Mutational analysis of a nanobody designed against coatomer subunit epsilon

The starting design is a 116-residue nanobody (VHH) that lies across a largely helical surface of its target, a sequence from eumetazoan coatomer subunit epsilon. All structures and binding effects described here are model predictions, and experiments could show otherwise.

Target sequence: MAASGDVDELFEIRNSFYIGNYQLCINEAQKLHPSSRELAIEKDVYMYRAYTAQGKHRVVLDEVSSSSPSEVQPVRMLADYQQNPSKRDSILKLIEKKLNSSASQRL

Starting nanobody: QVQLQESGGGLVQPGGSLRLSCAASGDISDIIRMGWYRQSPGKQRELVATITRAGETFHVYSVKGRFTISRENAKNAWYLQMNSLKPEDTGVYYCHARLRDVSYSWGQGTQVTVSS

This is the structural model for those sequences.
Amino acid sequence: MAASGDVDELFEIRNSFYIGNYQLCINEAQKLHPSSRELAIEKDVYMYRAYTAQGKHRVVLDEVSSSSPSEVQPVRMLADYQQNPSKRDSILKLIEKKLNSSASQRL
Amino acid sequence: QVQLQESGGGLVQPGGSLRLSCAASGDISDIIRMGWYRQSPGKQRELVATITRAGETFHVYSVKGRFTISRENAKNAWYLQMNSLKPEDTGVYYCHARLRDVSYSWGQGTQVTVSS
């Protein structure tokens, strides 16, 4: 595996997100081309969570569709929920279903 | 499939301007982010600017204030307005598109040369 022993490609993205510097998270995410599809998906999860935290829900709703990776779908649901409170019950039901699936409870 | 074609490169004096264009064709509804990269001789391809479907832009520090990315949704095209050009801006400029499936599509590149 040529990738073993690699530097954490998502370190700055992860760190900036959790300290609440969402703009830095987004800027770093836009610059990074991760070495694998799995890392690219994880990068997108952080980036969309950061956009959602900034209230920029339209970015998430415009970019994520049903054809997007499953890992970003819960973030889209959160963005939709926060933007459109009239959908709260149906969105919460879908989030609960995804959290109860055999997939990881994390995104 | 998405195909990208750049245009607008050329030779320009320091302080001059160029406008790069990227036209997209194919499965253009899959494009979620558009942008420009550049590659100087002997260096790796680097990001210059991006724009999202929602109109959010990002420019790297070295070009901020001099370059402006924009898009024209009706023409499935995006642009890079390059002002106050410097010799260090010399390189091959590539348009790129990020797709929903986390893949990218690249153009063939257009040469920008800034020299007297």

Residues are numbered sequentially along each chain, not by an antibody scheme. In CDR1, Arg33 forms salt bridges with target Asp44 and Glu63, and Ile32 rests against Glu63. CDR2 contributes a hydrogen bond from Thr50 to target Gln30, a salt bridge from Glu56 to target Lys56, and further contacts through Arg53, Ala54 and Phe58. CDR3 reaches target Asp44 through Arg98 and target Arg37 through Val102, while framework Tyr37 and Leu47 meet target His33 and Lys31, respectively. All mutations are in the nanobody. Each mutant is built on and compared with the reference, the best design up to that point.

Judged against the starting design, Ile32Tyr, Phe58Gly, Arg98Leu and Arg100Lys together confer greatly diminished predicted binding. The mutant cannot be placed on the target with confidence. Glycine lacks the ring that Phe58 lays against target Asn27, Gln30 and Lys31, and leucine cannot reproduce the salt bridge from Arg98 to target Asp44. Either could matter, but no single mutation can be blamed.

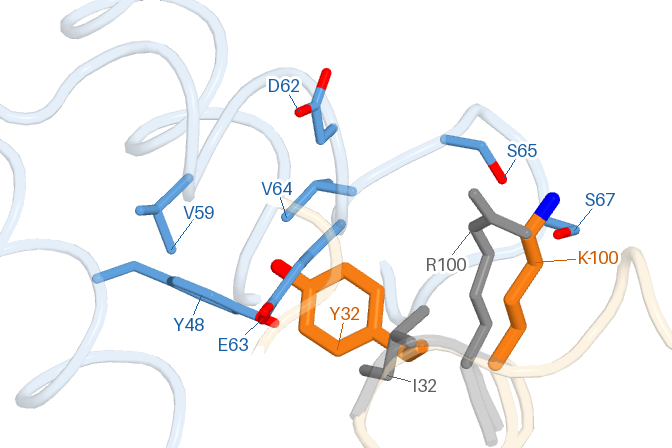
Arg100Lys and Ile32Tyr, overlaid on the reference pose near target Asp62, Glu63 and Ser65, with old side chains in gray, new ones in orange and target residues in blue. In every panel, a dashed line is a polar contact in that particular model; the text goes by what most predictions agree on, which may be fewer bonds.

For Arg33Gly with Arg100Phe, the predicted change in binding is a decrease. Gly33 gives up the salt bridges to target Asp44 and Glu63 and the packing on Met47. Phe100 rests on target Ser67, whereas the arginine hydrogen-bonds to the Glu63 backbone. Nanobody Arg98 picks up a salt bridge to Glu63, which may partly compensate.

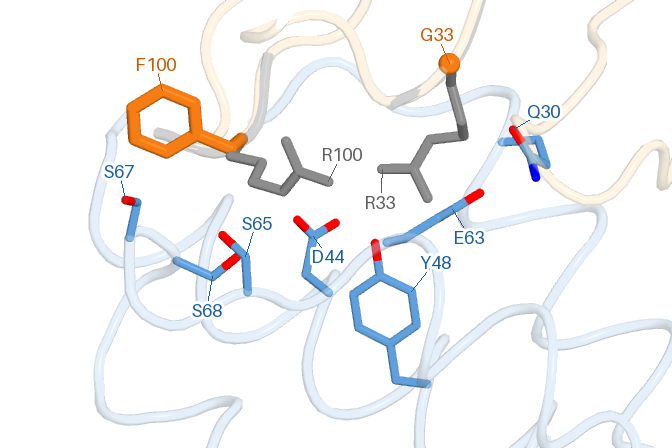
Arg100Phe and Arg33Gly with target Asp44, Glu63, Ser65 and Ser67.

The combination of Ile32Tyr, Arg33Asn, Thr50Phe and Phe58Leu is predicted to hurt binding severely. No reliable complex emerges. Asparagine removes a positive charge facing target Asp44 and Glu63, and phenylalanine puts a bulky ring where the Thr50 hydroxyl bonds to target Gln30. Both are plausible liabilities, though their effects are not separated.

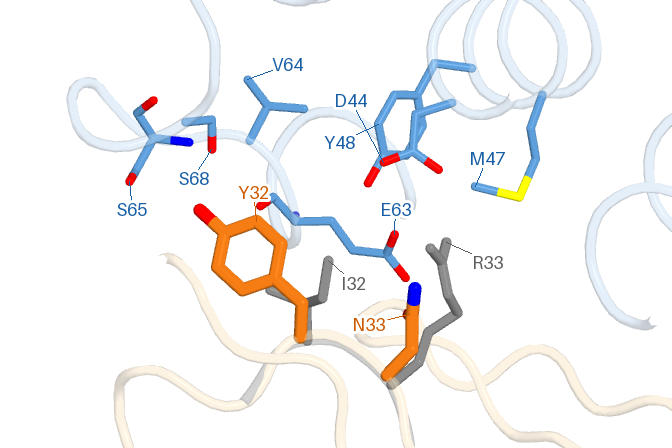
Arg33Asn and Ile32Tyr, overlaid on the reference pose near target Asp44, Met47 and Glu63.

The mutant carrying Arg33Asp and Arg100Asp is expected to bind far more weakly than the reference. Its placement is uncertain. Both original arginines contact target Glu63, and Arg33 also pairs with Asp44, so reversing their charges probably sets carboxylates against an already acidic surface.

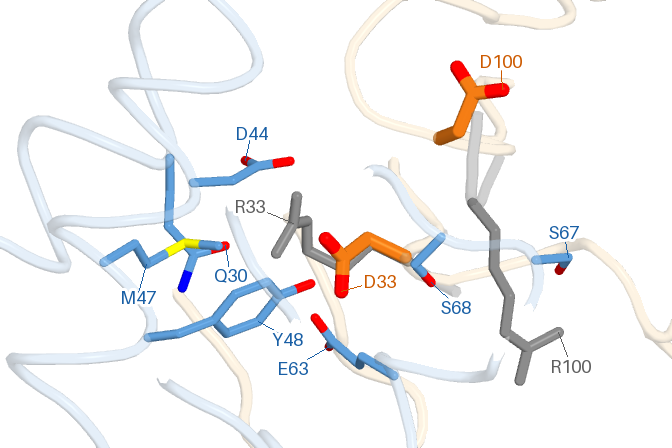
Arg33Asp and Arg100Asp, overlaid on the reference pose near target Asp44, Glu63 and Ser67.

Together, Arg33Gln, Arg53His, Ala54Tyr and Val102Ile are predicted to reduce affinity. Gln33 loses the salt bridges and only grazes target Gln30, while His53 lacks the arginine's hydrogen bond to the target Asp62 backbone. Tyr54 extends its packing to Asp62, Ile102 shifts toward target Pro69, and Arg98 gains bonds to target Tyr48 and Glu63. These additions apparently do not repay the losses.

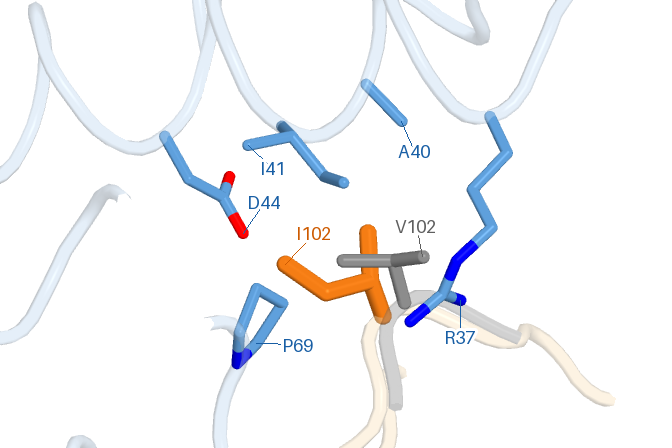
Val102Ile with target Arg37, Ala40, Ile41 and Pro69.

Asp101Glu yields a nanobody that is predicted to grip the target more firmly. The aspartate in CDR3 makes only marginal contact with target Arg37, whereas the glutamate mutant forms a backbone hydrogen bond to it, and neighboring Val102 gains packing on target Pro69. Since the charge is unchanged, the benefit may come from how the loop settles. This mutant becomes the reference.

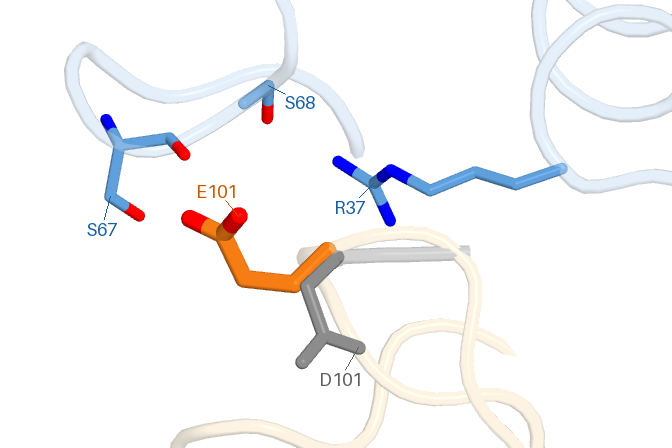
Asp101Glu with target Arg37, Ser67 and Ser68.

Relative to this reference, Arg100Ser confers improved predicted binding. Arg100, by now bonded to the target Asp62 backbone and resting on Ser65, gives way to a serine with no persistent contact. Packing on target Pro69 passes from Val102 to Glu101. The contacts do not readily explain the gain, although a small side chain may let CDR3 seat more easily. Ser100 is carried forward.

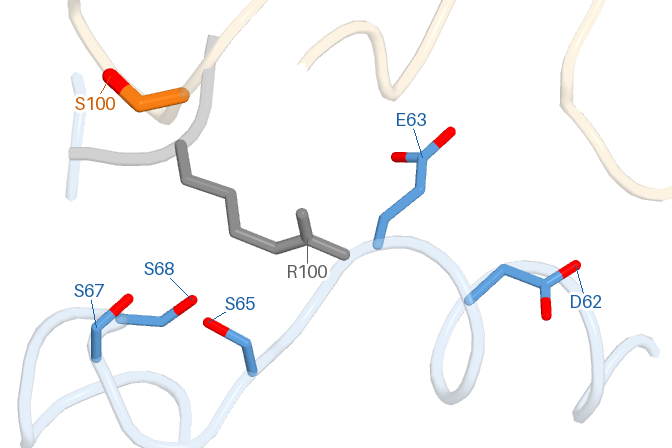
Arg100Ser with target Asp62, Glu63, Ser65 and Ser67.

With Val102Leu and Tyr104Phe, predicted binding increases. Leu102 keeps the valine's packing on target Arg37 and also reaches Ile41, a suitable partner for a longer aliphatic side chain. Tyr104 only brushes target Lys43, and Phe104 has no lasting contact. Arg98 also gains a hydrogen bond to target Tyr48. The credit cannot be divided between the mutations, and both enter the reference.

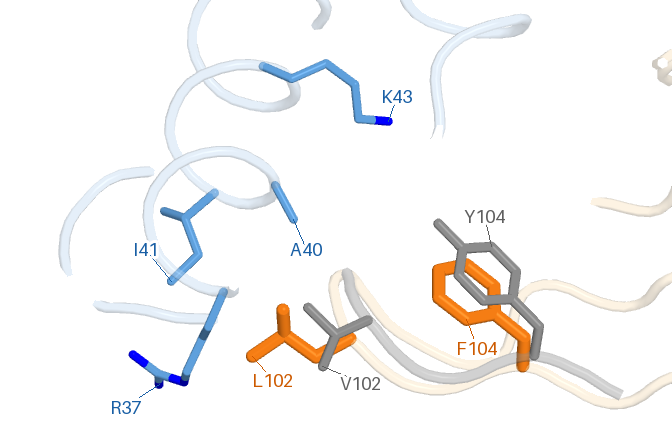
Val102Leu and Tyr104Phe with target Arg37, Ala40, Ile41 and Lys43.

Combining Arg53Gln, Glu56Tyr, Arg98Gln and Leu102Phe hurts modelled binding badly. The mutant has no dependable position on the target. The mutations remove the charges that pair Glu56 with target Lys56 and Arg98 with target Asp44, and also alter the residues facing target Asp62 and Ile41. Loss of charge pairing is a reasonable but unproven explanation.

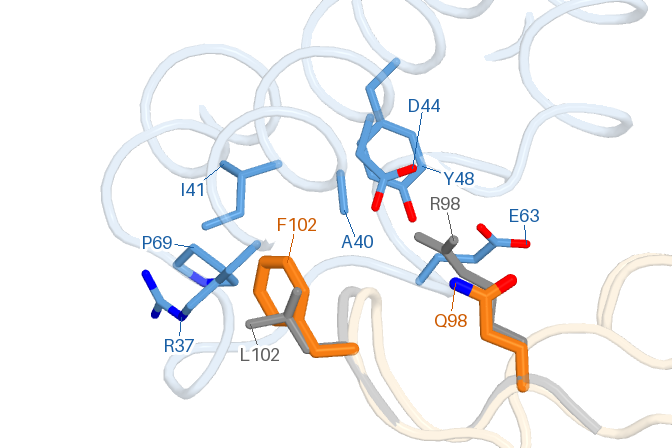
Leu102Phe and Arg98Gln, overlaid on the reference pose near target Arg37, Ile41, Asp44 and Tyr48.

The mutant with Ile32Arg, Arg53Asn, Arg98Val and Leu102Trp is expected to show much weaker binding. Arg32 lies against target Glu63, as isoleucine does, without forming a salt bridge. Asn53 scarcely reaches target Asp62, and Val98 abandons target Asp44 and Tyr48. Trp102 packs on target Asp44 and Pro69 instead of Arg37 and Ile41, while Glu101 loses its contacts with Asp44 and Ser68. The indole may displace its neighbor, but the damage could be shared among the mutations.

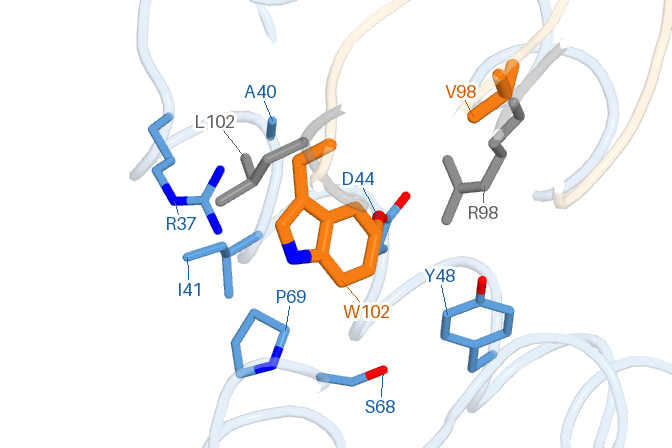
Leu102Trp and Arg98Val with target Arg37, Ile41, Asp44, Tyr48 and Pro69.

Arg33Phe is predicted to reduce affinity sharply. In the current reference, Arg33 hydrogen-bonds to target Gln30 and Tyr51, packs on Met47 and Tyr51, and forms a salt bridge with Glu63. The mutant gives no trustworthy pose. A phenyl ring offers nonpolar surface but neither charge nor hydrogen-bond donors, so the site seems to need the guanidinium group. This agrees with the earlier mutants carrying glycine, asparagine, aspartate or glutamine here.

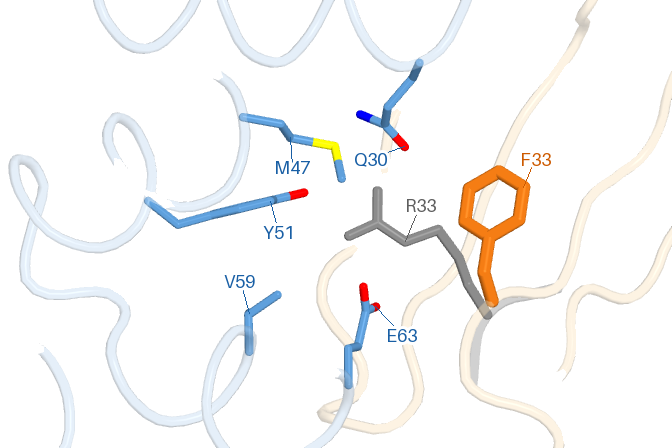
Arg33Phe, overlaid on the reference pose near target Gln30, Met47, Tyr51 and Glu63.

Glu56Ser yields a nanobody whose predicted grip is far less firm. Again the binding mode is unresolved. Nanobody Glu56 forms a salt bridge with target Lys56 and packs against that lysine and Val59. Serine is short and neutral, which suggests that this CDR2 position needs charge, reach or both.

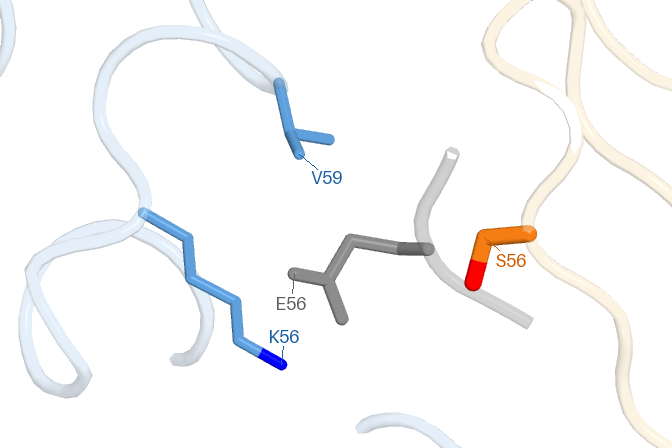
Glu56Ser with target Lys56 and Val59.

Judged against the reference, Arg98Lys with Glu101Asp confers diminished predicted binding. Lys98 keeps the salt bridge to target Asp44 and remains near the like-charged Lys43, but loses the hydrogen bond to Tyr48. Asp101 trades contacts with target Asp44, Ser68 and Pro69 for a backbone hydrogen bond to Arg37. Ser100 gains a backbone bond to target Ser68, Leu102 moves from Arg37 onto Asp44 and Pro69, and Thr50 loses packing on target Gln30. Both charges are conserved, so the cost may lie in this rearrangement.

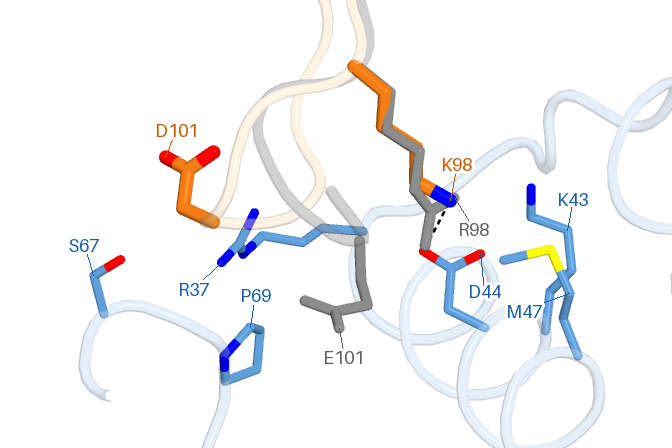
Glu101Asp and Arg98Lys near target Arg37, Lys43, Asp44 and Pro69, with the parent nanobody overlaid on the mutant pose.

For Thr50Val, the computed change in binding is a large decrease. Valine has nearly the shape of threonine but no hydroxyl, so the hydrogen bond to target Gln30 disappears and little contact remains. Elsewhere, Arg33 loses packing on target Tyr51, Arg98 its bond to Tyr48, and Leu102 its contact with Ile41, while Glu101 comes close to the like-charged target Asp44. The hydroxyl may therefore help position the whole interface.

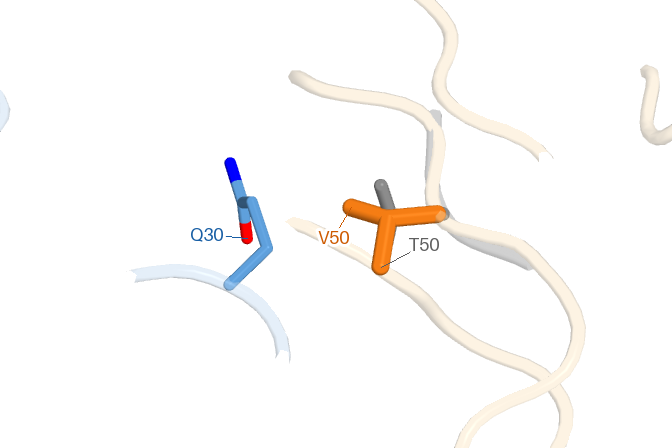
Thr50Val with target Gln30.

Pairing Thr50Val with Glu101Asp is predicted to hurt binding, though less than Thr50Val alone. Val50 again hardly meets target Gln30, and Arg98 again loses target Tyr48. Asp101 only skims target Arg37 and Ser67, while Ser100 bonds to Ser67 and Leu102 packs on target Pro69. The shorter acid may soften the loss by avoiding target Asp44.

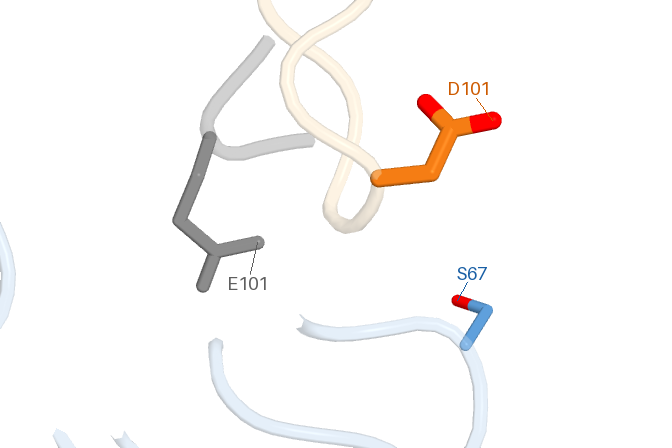
Glu101Asp near target Ser67, with the parent nanobody overlaid on the mutant pose.

The mutant carrying Ala54Thr, His96Ser, Arg98Lys and Glu101Asp is expected to bind more strongly than the reference. Thr54 packs on target Arg58 and Asp62, where alanine touches Arg58 and Val59, and neighboring Arg53 gains a salt bridge with Asp62. Neither histidine nor serine at position 96 makes sustained contact. Lys98 keeps the salt bridge to target Asp44, Asp101 forms a backbone bond to target Arg37, and Ser100 bonds to target Ser67 and Ser68, although Leu102 leaves Arg37 and Ile41. Since Arg98Lys with Glu101Asp is unfavorable as a pair, the gain evidently depends on Ala54Thr, His96Ser or both. All four mutations are carried forward.

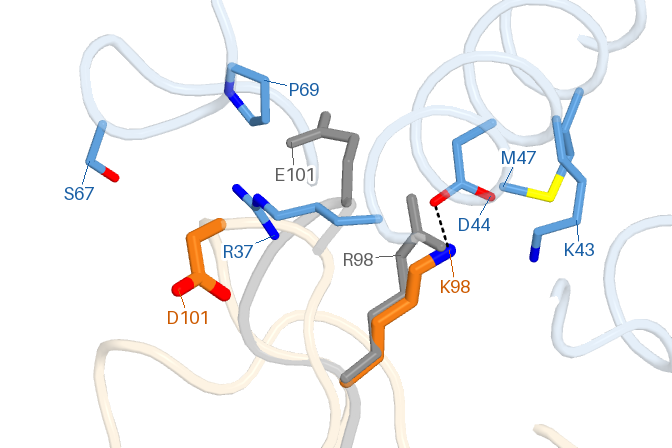
Glu101Asp and Arg98Lys near target Arg37, Lys43, Asp44 and Ser67, with the parent nanobody overlaid on the mutant pose.

Ser103Gly is predicted to leave affinity about the same. The serine makes only glancing contact with target Arg37 and glycine makes no stable contact, so this side chain appears to contribute little. The reference keeps Ser103.

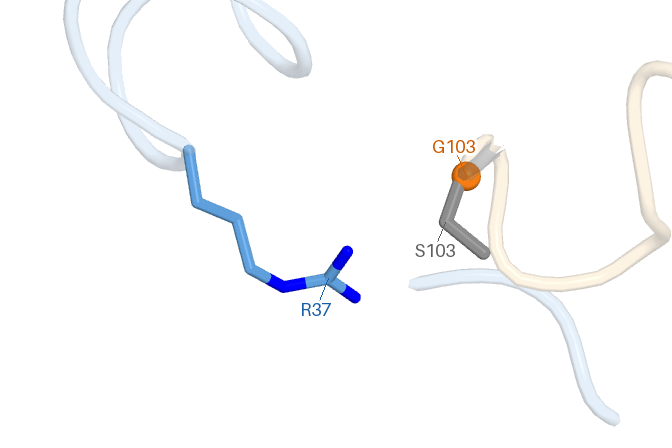
Ser103Gly with target Arg37.

The best design overall carries Ala54Thr, His96Ser, Arg98Lys, Arg100Ser, Val102Leu and Tyr104Phe, with position 101 back at its original aspartate. Its interface is modelled with confidence, and it is predicted to bind far better than the starting design.

Final nanobody: QVQLQESGGGLVQPGGSLRLSCAASGDISDIIRMGWYRQSPGKQRELVATITRTGETFHVYSVKGRFTISRENAKNAWYLQMNSLKPEDTGVYYCSAKLSDLSFSWGQGTQVTVSS

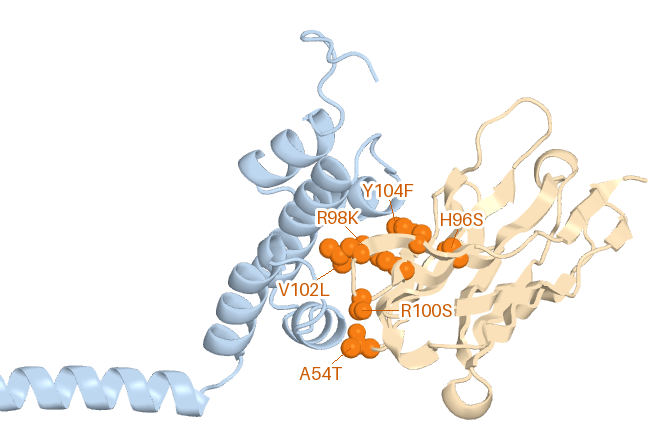
The final complex, with the target in pale blue, the nanobody in pale orange and side chains that differ from the start as orange spheres.

The predictions favor a binder that keeps a set of precise polar contacts with this target. The clearest requirements, each supported by a single mutation, are arginine at position 33 for target Gln30, Tyr51 and Glu63, the hydroxyl of Thr50 for target Gln30, and glutamate at position 56 for target Lys56. Evidence from combined mutations also favors Arg53 facing target Asp62 and a positive side chain at position 98 facing target Asp44. Around these, the final model packs Ile32 on target Glu63, Thr54 on Arg58 and Asp62, and Phe58 on Asn27 and Gln30, while nanobody Tyr37, Phe104 and Trp106 gather at target His33.

The rest of CDR3 is more adaptable. The predictions favor a small polar residue at position 100 beside the target Ser67 and Ser68 loop, and leucine at 102, which ends up against target Asp44, Pro69 and Val72. Whether aspartate or glutamate suits position 101 depends on the other mutations present. They disfavor acidic replacements for the arginines facing target Asp44 and Glu63, large aromatics at 102 in the combinations tried, and above all the exchange of a key polar group for a nonpolar one, even of matching shape.